Client: My target is a PadR family transcriptional regulator from Eubacteriales: MKYGGEPVLGSDVMRGYNDMLILCLLCEDDSYGYAISREIERRSGGRYPIKETTLYAAFGRLEKQGYIAPYQGSETQGRPRTYYTITDDGRKAYAAKCAEWRILKTVVDCFAKEDMKDGSNS

The starting minibinder is: ETEEERRRRIRRQKRRRERRIRRLLRRRREKLGSEFDYPLPKTPAARAAQTKIINLLARVDNILEAAEKNLSDAGMAQAEALLDQAERILDAM

Predicted complex (target, then binder):
Amino acid sequence: MKYGGEPVLGSDVMRGYNDMLILCLLCEDDSYGYAISREIERRSGGRYPIKETTLYAAFGRLEKQGYIAPYQGSETQGRPRTYYTITDDGRKAYAAKCAEWRILKTVVDCFAKEDMKDGSNS
Amino acid sequence: ETEEERRRRIRRQKRRRERRIRRLLRRRREKLGSEFDYPLPKTPAARAAQTKIINLLARVDNILEAAEKNLSDAGMAQAEALLDQAERILDAM
Repeated sequence: MKYGGEPVLGSDVMRGYNDMLILCLLCEDDSYGYAISREIERRSGGRYPIKETTLYAAFGRLEKQGYIAPYQGSETQGRPRTYYTITDDGRKAYAAKCAEWRILKTVVDCFAKEDMKDGSNS
Repeated sequence: ETEEERRRRIRRQKRRRERRIRRLLRRRREKLGSEFDYPLPKTPAARAAQTKIINLLARVDNILEAAEKNLSDAGMAQAEALLDQAERILDAM
């Protein structure tokens, strides 16, 4: 399955990162479900079209942890929307996750060497 | 009935069951609100119910994604049970 000529990432591969992606966007501005889903897809270059149920499950988890708070925003196209705002704890959680990712990437990069050379020239 | 005809019948029944599961998942999601636009419930009890439904439907989505085109009988039974639980909560709301 492809989007924009690149492989599409599934929910299983992205498990453990959805909360960070959402917190990243909410650090930039308050937002709502559709806008967040569109921005995740756009910013990932089409590689991660997050599912609706996955997104809203993450909202519930982040709210329970005190990292985001919902509120009823202004009407968009004649209907009120549920917006989300990040809390101070959420900003700290995002920063902590970014630091963890930098370490994780370094560790994984030690092993992610699928482009093993067979001795061919350039 | 030949063995080959029996195997084809079983495959057709499996595909029908999977299509029903996908249809029920879509219908239950639609009861939560418009695509990516779920209203904020007014009471803590309604919010808790919404969260339970969302989590049940997310588990069904994950079962269907992991199986791709080879959804097992056990996977179908689990998805059906989760969909039934979600419907019971929706009906009580």

Where do they meet?

Consultant: A binder loop carrying Phe36, Tyr38 and Leu40 lies between the target's helices and its strands around Pro70 and Thr82. The binder's second helix runs along the target helix bearing Thr53, Tyr56 and Ala57, and reaches target Lys51 and Ser11. All structures and changes in binding here come from prediction, not measurement.

Client: What does L40I do?

Consultant: Binder Leu40 rests on target Pro70 and Tyr71, and its backbone hydrogen-bonds to Thr82. The variant ranks worse than the parent, meaning the best design so far. It has no reliable pose, so contacts cannot explain why.

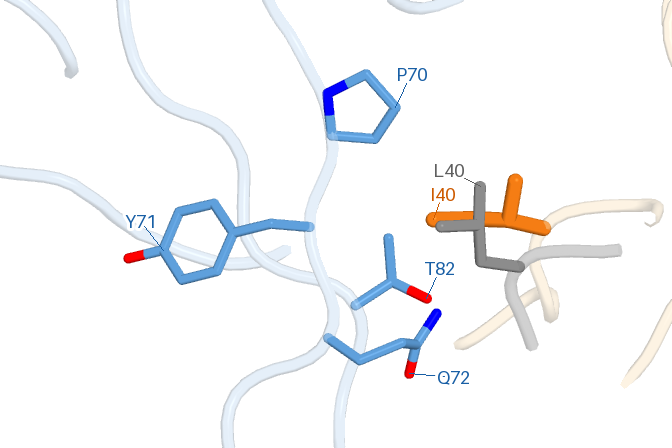
L40I beside target Pro70, Tyr71 and Thr82, with the old side chain gray, the new one orange and target residues blue. In every panel, a dashed line is a polar contact in that particular model; the description keeps to bonds found in a majority of the models.

Client: And Y38E?

Consultant: Binder Tyr38 lies against target Glu52 and Tyr56, hydrogen-bonding to Glu52 and, through its backbone, Thr82. Predicted affinity is lower. The placement is uncertain, but glutamate may both lose the ring's packing and repel Glu52.

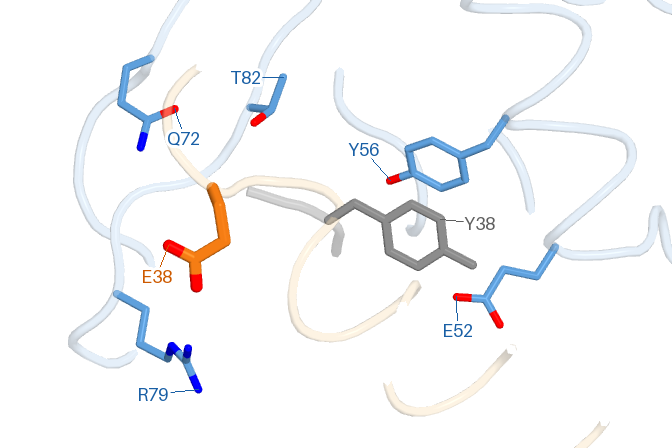
Y38E overlaid on the parent's pose, near target Glu52 and Tyr56.

Client: What about E35H, in the same loop?

Consultant: Binder Glu35 only grazes target Glu52, yet the variant is expected to be a much weaker binder. No clear pose emerges, and so faint a contact does not explain the loss.

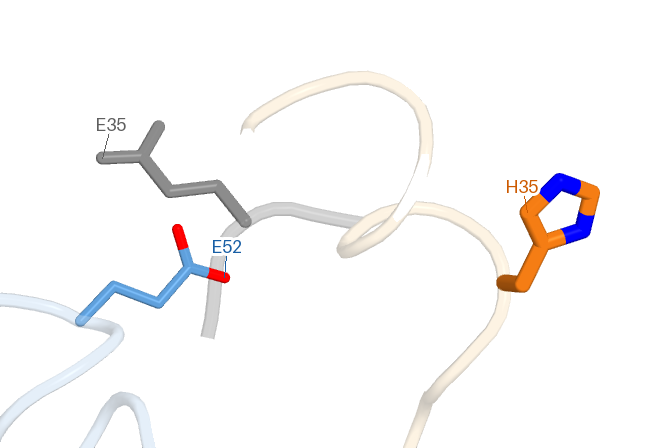
E35H overlaid on the parent's pose, beside target Glu52.

Client: Suppose S34N and F36H go in together?

Consultant: Binder Ser34 brushes target Glu52 and Arg79, while Phe36 nestles among target Gly33, Tyr34, Ser37, Lys51, Glu52, Leu55 and Tyr56. The pair ranks far worse, with no dependable pose. Polar histidine may fill that pocket poorly, though the two effects are not separated.

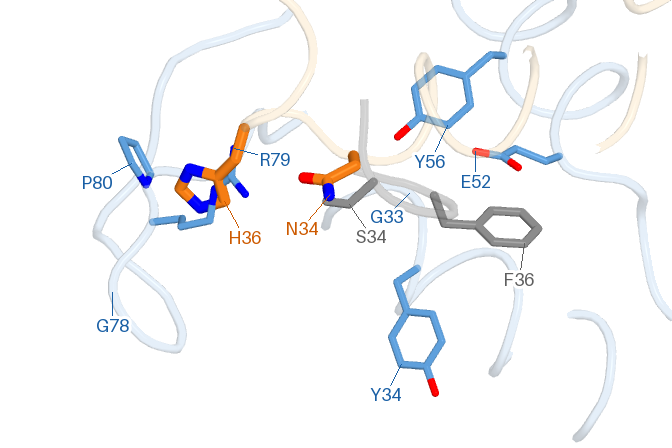
S34N and F36H overlaid on the parent's pose, near target Tyr34, Glu52 and Arg79.

Client: And F36T alone?

Consultant: That removes the same well-packed ring, and is expected to hurt greatly. The binder cannot be placed with confidence; threonine is probably too small to cover the same surface.

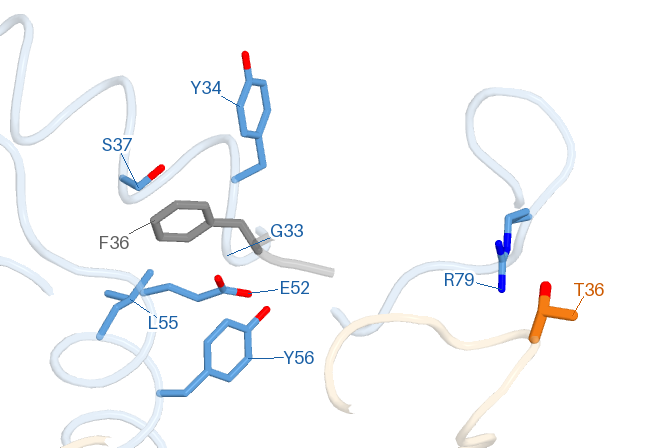
F36T overlaid on the parent's pose, among target Tyr34, Leu55 and Tyr56.

Client: How about R47Y with D61S, on the second helix?

Consultant: Binder Arg47 forms a salt bridge with target Glu63, and binder Asp61 hydrogen-bonds to target Lys51 and Thr53. By the model, this variant is far less likely to bind. Its pose is unresolved, and losing either set of polar contacts could be responsible.

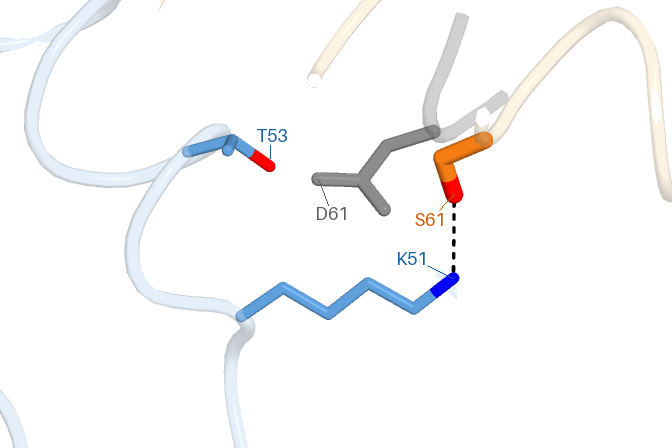
D61S beside target Lys51 and Thr53.

Client: What happens with T51Q?

Consultant: Binder Thr51, also on the second helix, makes no lasting target contact. Predicted affinity is much higher, and this variant becomes the parent. Gln51 hydrogen-bonds to the backbone of target Tyr56 and lies against Gly60, so its longer side chain apparently spans a gap that threonine cannot.

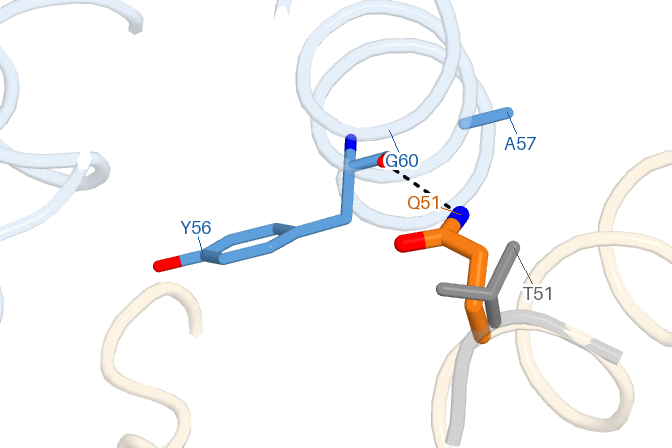
T51Q beside target Tyr56, Ala57 and Gly60.

Client: On that parent, what about S34N with F36E?

Consultant: Here binder Ser34 hydrogen-bonds to target Arg79, and Phe36 still occupies its pocket. The variant ranks far worse. Asn34 has no steady partner, Glu36 pairs with target Arg79, and the binder shifts, losing contacts from its Tyr38, Leu40 and Arg47. The new salt bridge seems a poor trade, though neither mutation is isolated.

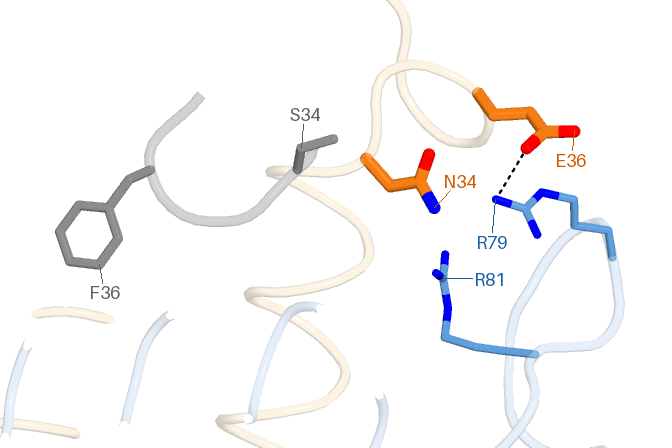
S34N and F36E near target Arg79 and Arg81, with the parent overlaid on the new pose.

Client: And L40I with R88A?

Consultant: Binder Leu40 still meets target Pro70, Tyr71 and Thr82; Arg88, on the binder's third helix, has no stable target contact. This is expected to be a stronger binder, and both mutations join Gln51 in the parent. Ile40 sits against target Pro70, Gln72 and Thr82, while Ala88 stays out of contact. The pose shifts, moving binder Phe36 from target Tyr34 and Ser37 onto Gln72, Pro80 and Arg81. Since L40I ranks worse in the starting design, its value seems to depend on the surrounding sequence.

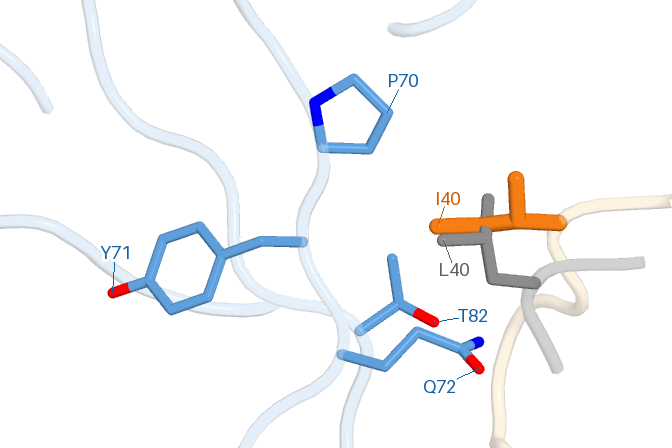
L40I among target Pro70, Gln72 and Thr82.

Client: What if I40L is combined with L57V?

Consultant: Binder Ile40 has those strand contacts, and Leu57, on the second helix, leans on target Thr53. Predicted affinity is much lower, with no trustworthy pose. Valine may fall short of Thr53, but either mutation could contribute.

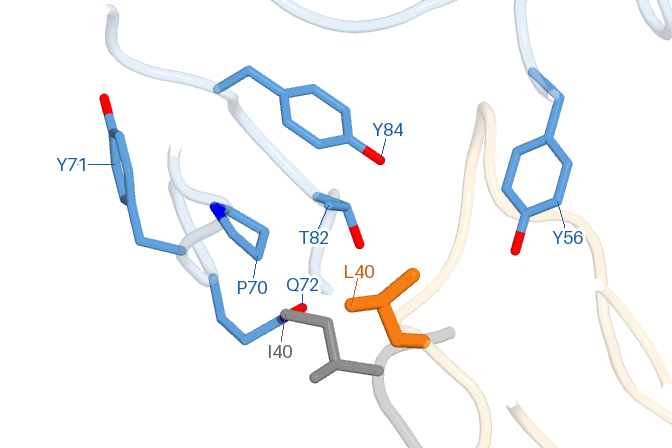
I40L near target Pro70, Gln72 and Thr82.

Client: How does F36H fare by itself?

Consultant: Binder Phe36 now covers target Gln72, Pro80 and Arg81. The mutation is expected to hurt badly. His36 merely skims target Tyr56, suggesting that a smaller, more polar ring cannot hold the strand surface.

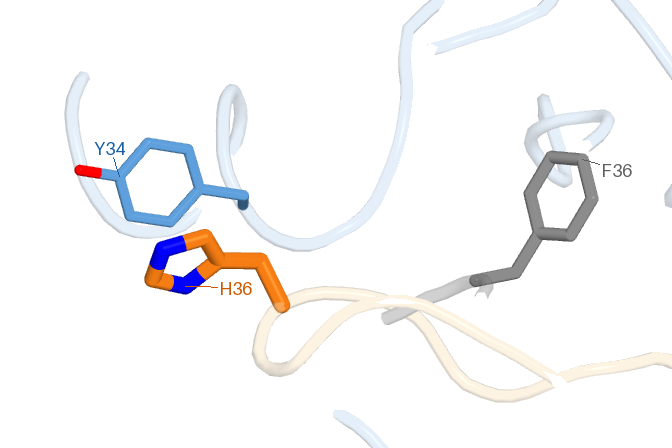
F36H near target Tyr34, with the parent overlaid on the new pose.

Client: And I40L together with Q51T?

Consultant: Binder Ile40 touches target Pro70, Gln72 and Thr82, while Gln51 now only brushes target Tyr56, Ala57 and Gly60. The double reversion ranks far worse. Leu40 loses Gln72, Thr51 has no steady contact, and the pose shifts, costing binder Phe36 and Asp37 some strand contacts. The two positions may jointly help seat the loop.

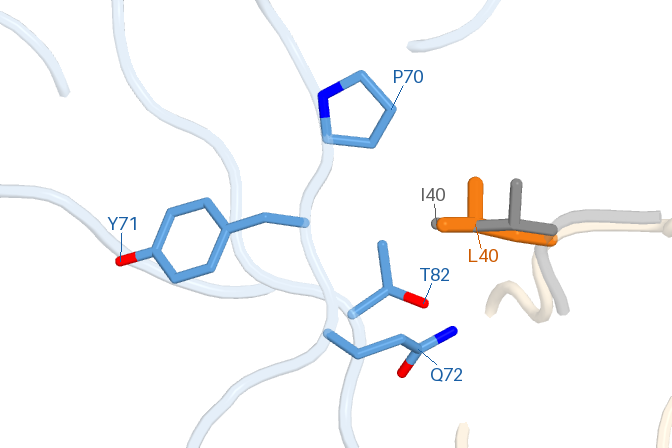
I40L beside target Pro70, Tyr71, Gln72 and Thr82.

Client: What does D61P do?

Consultant: Binder Asp61 lies against target Lys51 and hydrogen-bonds to Thr53. The model makes binding far less likely and finds no convincing pose. Proline cannot supply that side-chain bond and probably distorts the helix too.

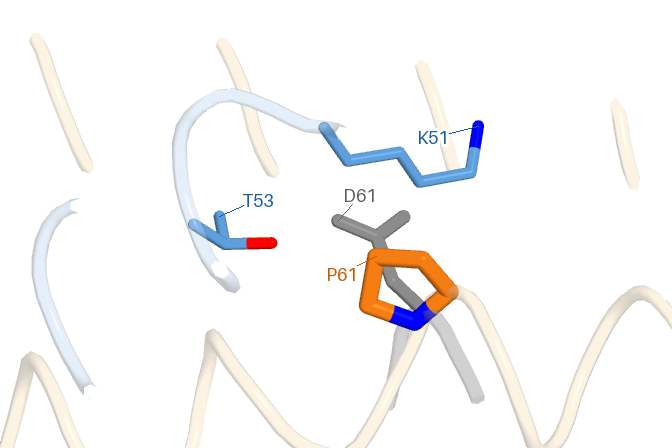
D61P overlaid on the parent's pose, beside target Lys51 and Thr53.

Client: And F36Y?

Consultant: This adds a hydroxyl to the ring lying on target Gln72, Pro80 and Arg81. Predicted affinity is about unchanged, so the parent keeps Phe36. Tyr36 retains that packing and hydrogen-bonds to the backbone of target Gly73. The ring seems to be what counts; the new bond may only repay the cost of taking the hydroxyl out of water.

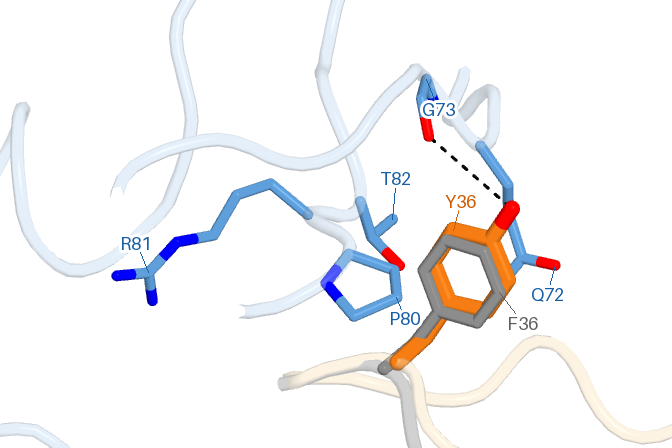
F36Y among target Gln72, Gly73, Pro80 and Arg81.

Client: What about I40L alone?

Consultant: Binder Ile40 rests on target Pro70, Gln72 and Thr82. With leucine, the design is expected to be a weaker binder. Leu40 keeps those partners, and binder Arg29 gains a salt bridge to target Glu52, but binder Phe36 loses its strand packing. Isoleucine's branching near the backbone may therefore position the loop. The drop is smaller than with Q51T included, which suggests Gln51 still matters.

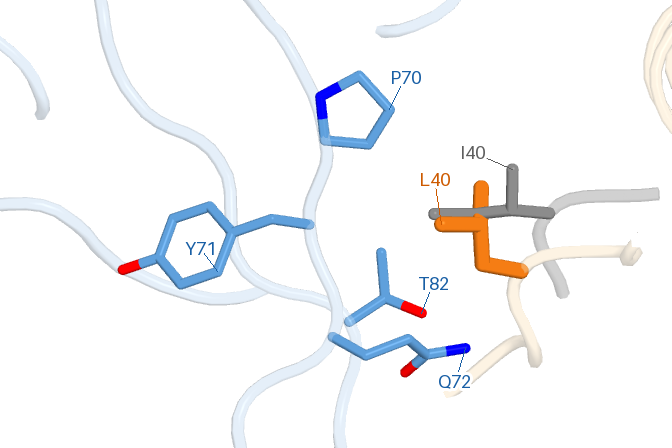
I40L against target Pro70, Gln72 and Thr82.

Client: Suppose F36H comes with K52R?

Consultant: Binder Phe36 lies on target Gln72, Pro80 and Arg81; Lys52, on the binder's second helix, has no regular partner. This variant ranks far worse. His36 touches target Arg79 and hydrogen-bonds to Arg81, Arg52 stays unengaged, and binder Asp37 loses its hold on target Arg81 and Thr82. Given its effect alone, histidine is the likely cause.

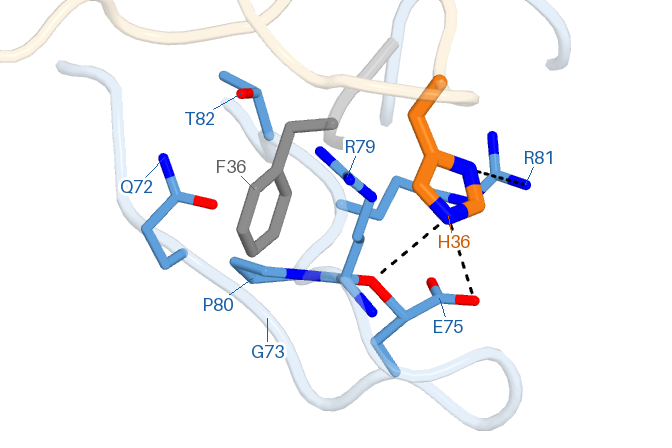
F36H near target Arg79, Pro80 and Arg81.

Client: How about Y38M?

Consultant: Binder Tyr38 presses against target Tyr56, with its backbone bonded to Thr82. Predicted affinity falls sharply. No pose is reliable, but flexible methionine, like glutamate, presumably cannot replace a flat, rigid ring.

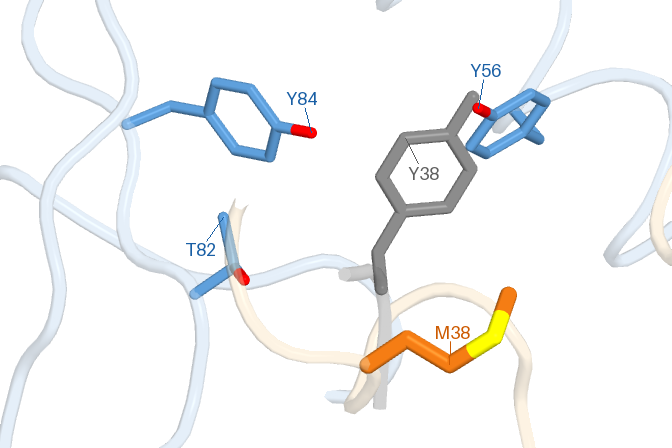
Y38M beside target Tyr56, Thr82 and Tyr84.

Client: And E35W with E65Y?

Consultant: Binder Glu35 lightly touches target Arg79 and Pro80. Glu65, on the second helix, rests on target Gly10 and hydrogen-bonds to the side chain and backbone of Ser11, close to the like-charged Asp12. The variant is much less likely to bind, by the model, and its placement is unclear. Either bulky ring might be hard to accommodate.

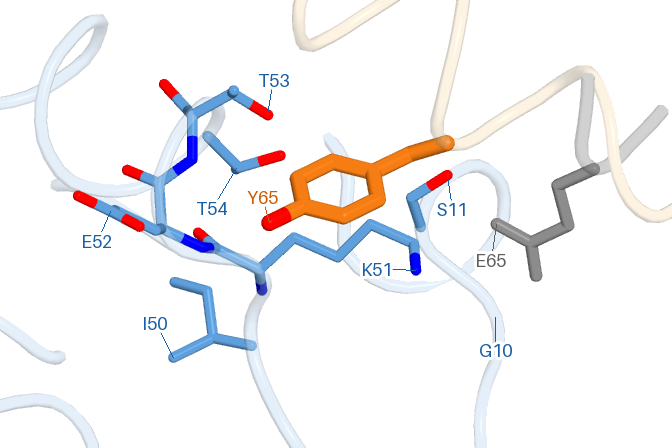
E65Y overlaid on the parent's pose, near target Gly10, Ser11 and Lys51.

Client: What does E65D do?

Consultant: It shortens the side chain that reaches target Gly10 and Ser11, keeping the charge. The result is expected to be a far weaker binder. Asp65 pairs with target Lys51 instead, and the pose shifts, taking binder Phe36 off the strands and onto target Gly33 and Tyr34. Reach appears to matter here, beyond charge alone.

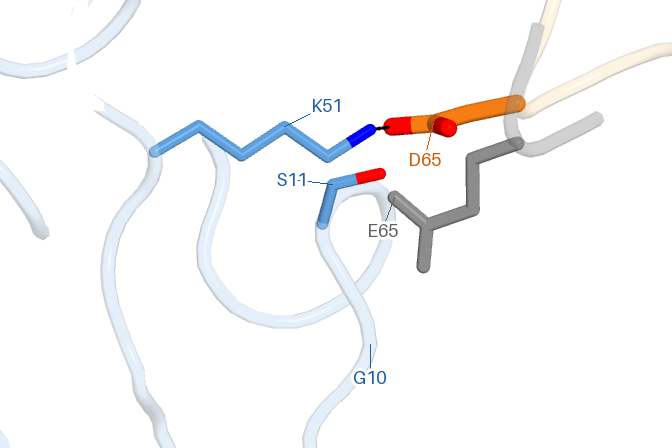
E65D beside target Gly10, Ser11 and Lys51.

Client: Which design comes out best overall?

Consultant: The one carrying L40I, T51Q and R88A. It ranks far better than the start, and its interface is predicted with confidence: ETEEERRRRIRRQKRRRERRIRRLLRRRREKLGSEFDYPIPKTPAARAAQQKIINLLARVDNILEAAEKNLSDAGMAQAEALLDQAEAILDAM

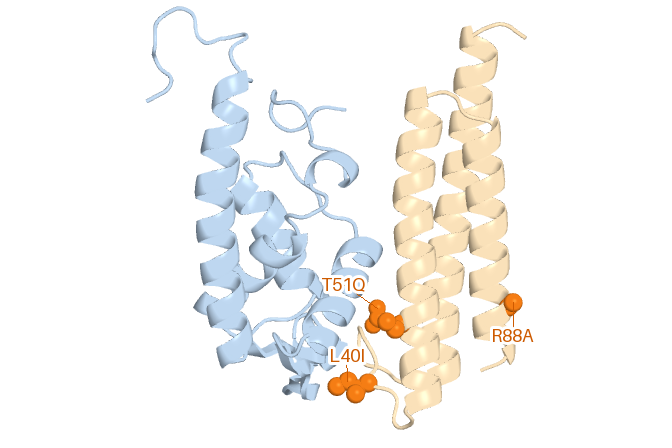
The final complex, with the target pale blue, the binder pale orange and the side chains changed by L40I, T51Q and R88A as orange spheres.

Client: So what does this target want from a binder?

Consultant: The predictions favor a loop fitted against the target's strands. Binder position 36 suits phenylalanine or tyrosine, lying on target Gln72, Pro80 and Arg81. Binder Asp37 pairs with target Arg81, Tyr38 supplies a ring against target Tyr56, and Ile40 is preferred over leucine when Gln51 and Ala88 are present. Ala88 has no demonstrated benefit of its own.

On the second helix, they favor polar side chains with the reach to meet their partners: Gln51 toward the backbone of target Tyr56, Asp61 to target Thr53, and Glu65 to target Ser11. Between them, binder Ile54, Leu57 and Ala58 give nonpolar packing on the target helix, though none is varied alone.

They disfavor histidine or nonaromatic polar residues at binder position 36, losing the ring at 38, proline at 61 and a shorter acid at 65. Replacing binder Glu35 is also predicted to be costly, despite how little of the target it touches.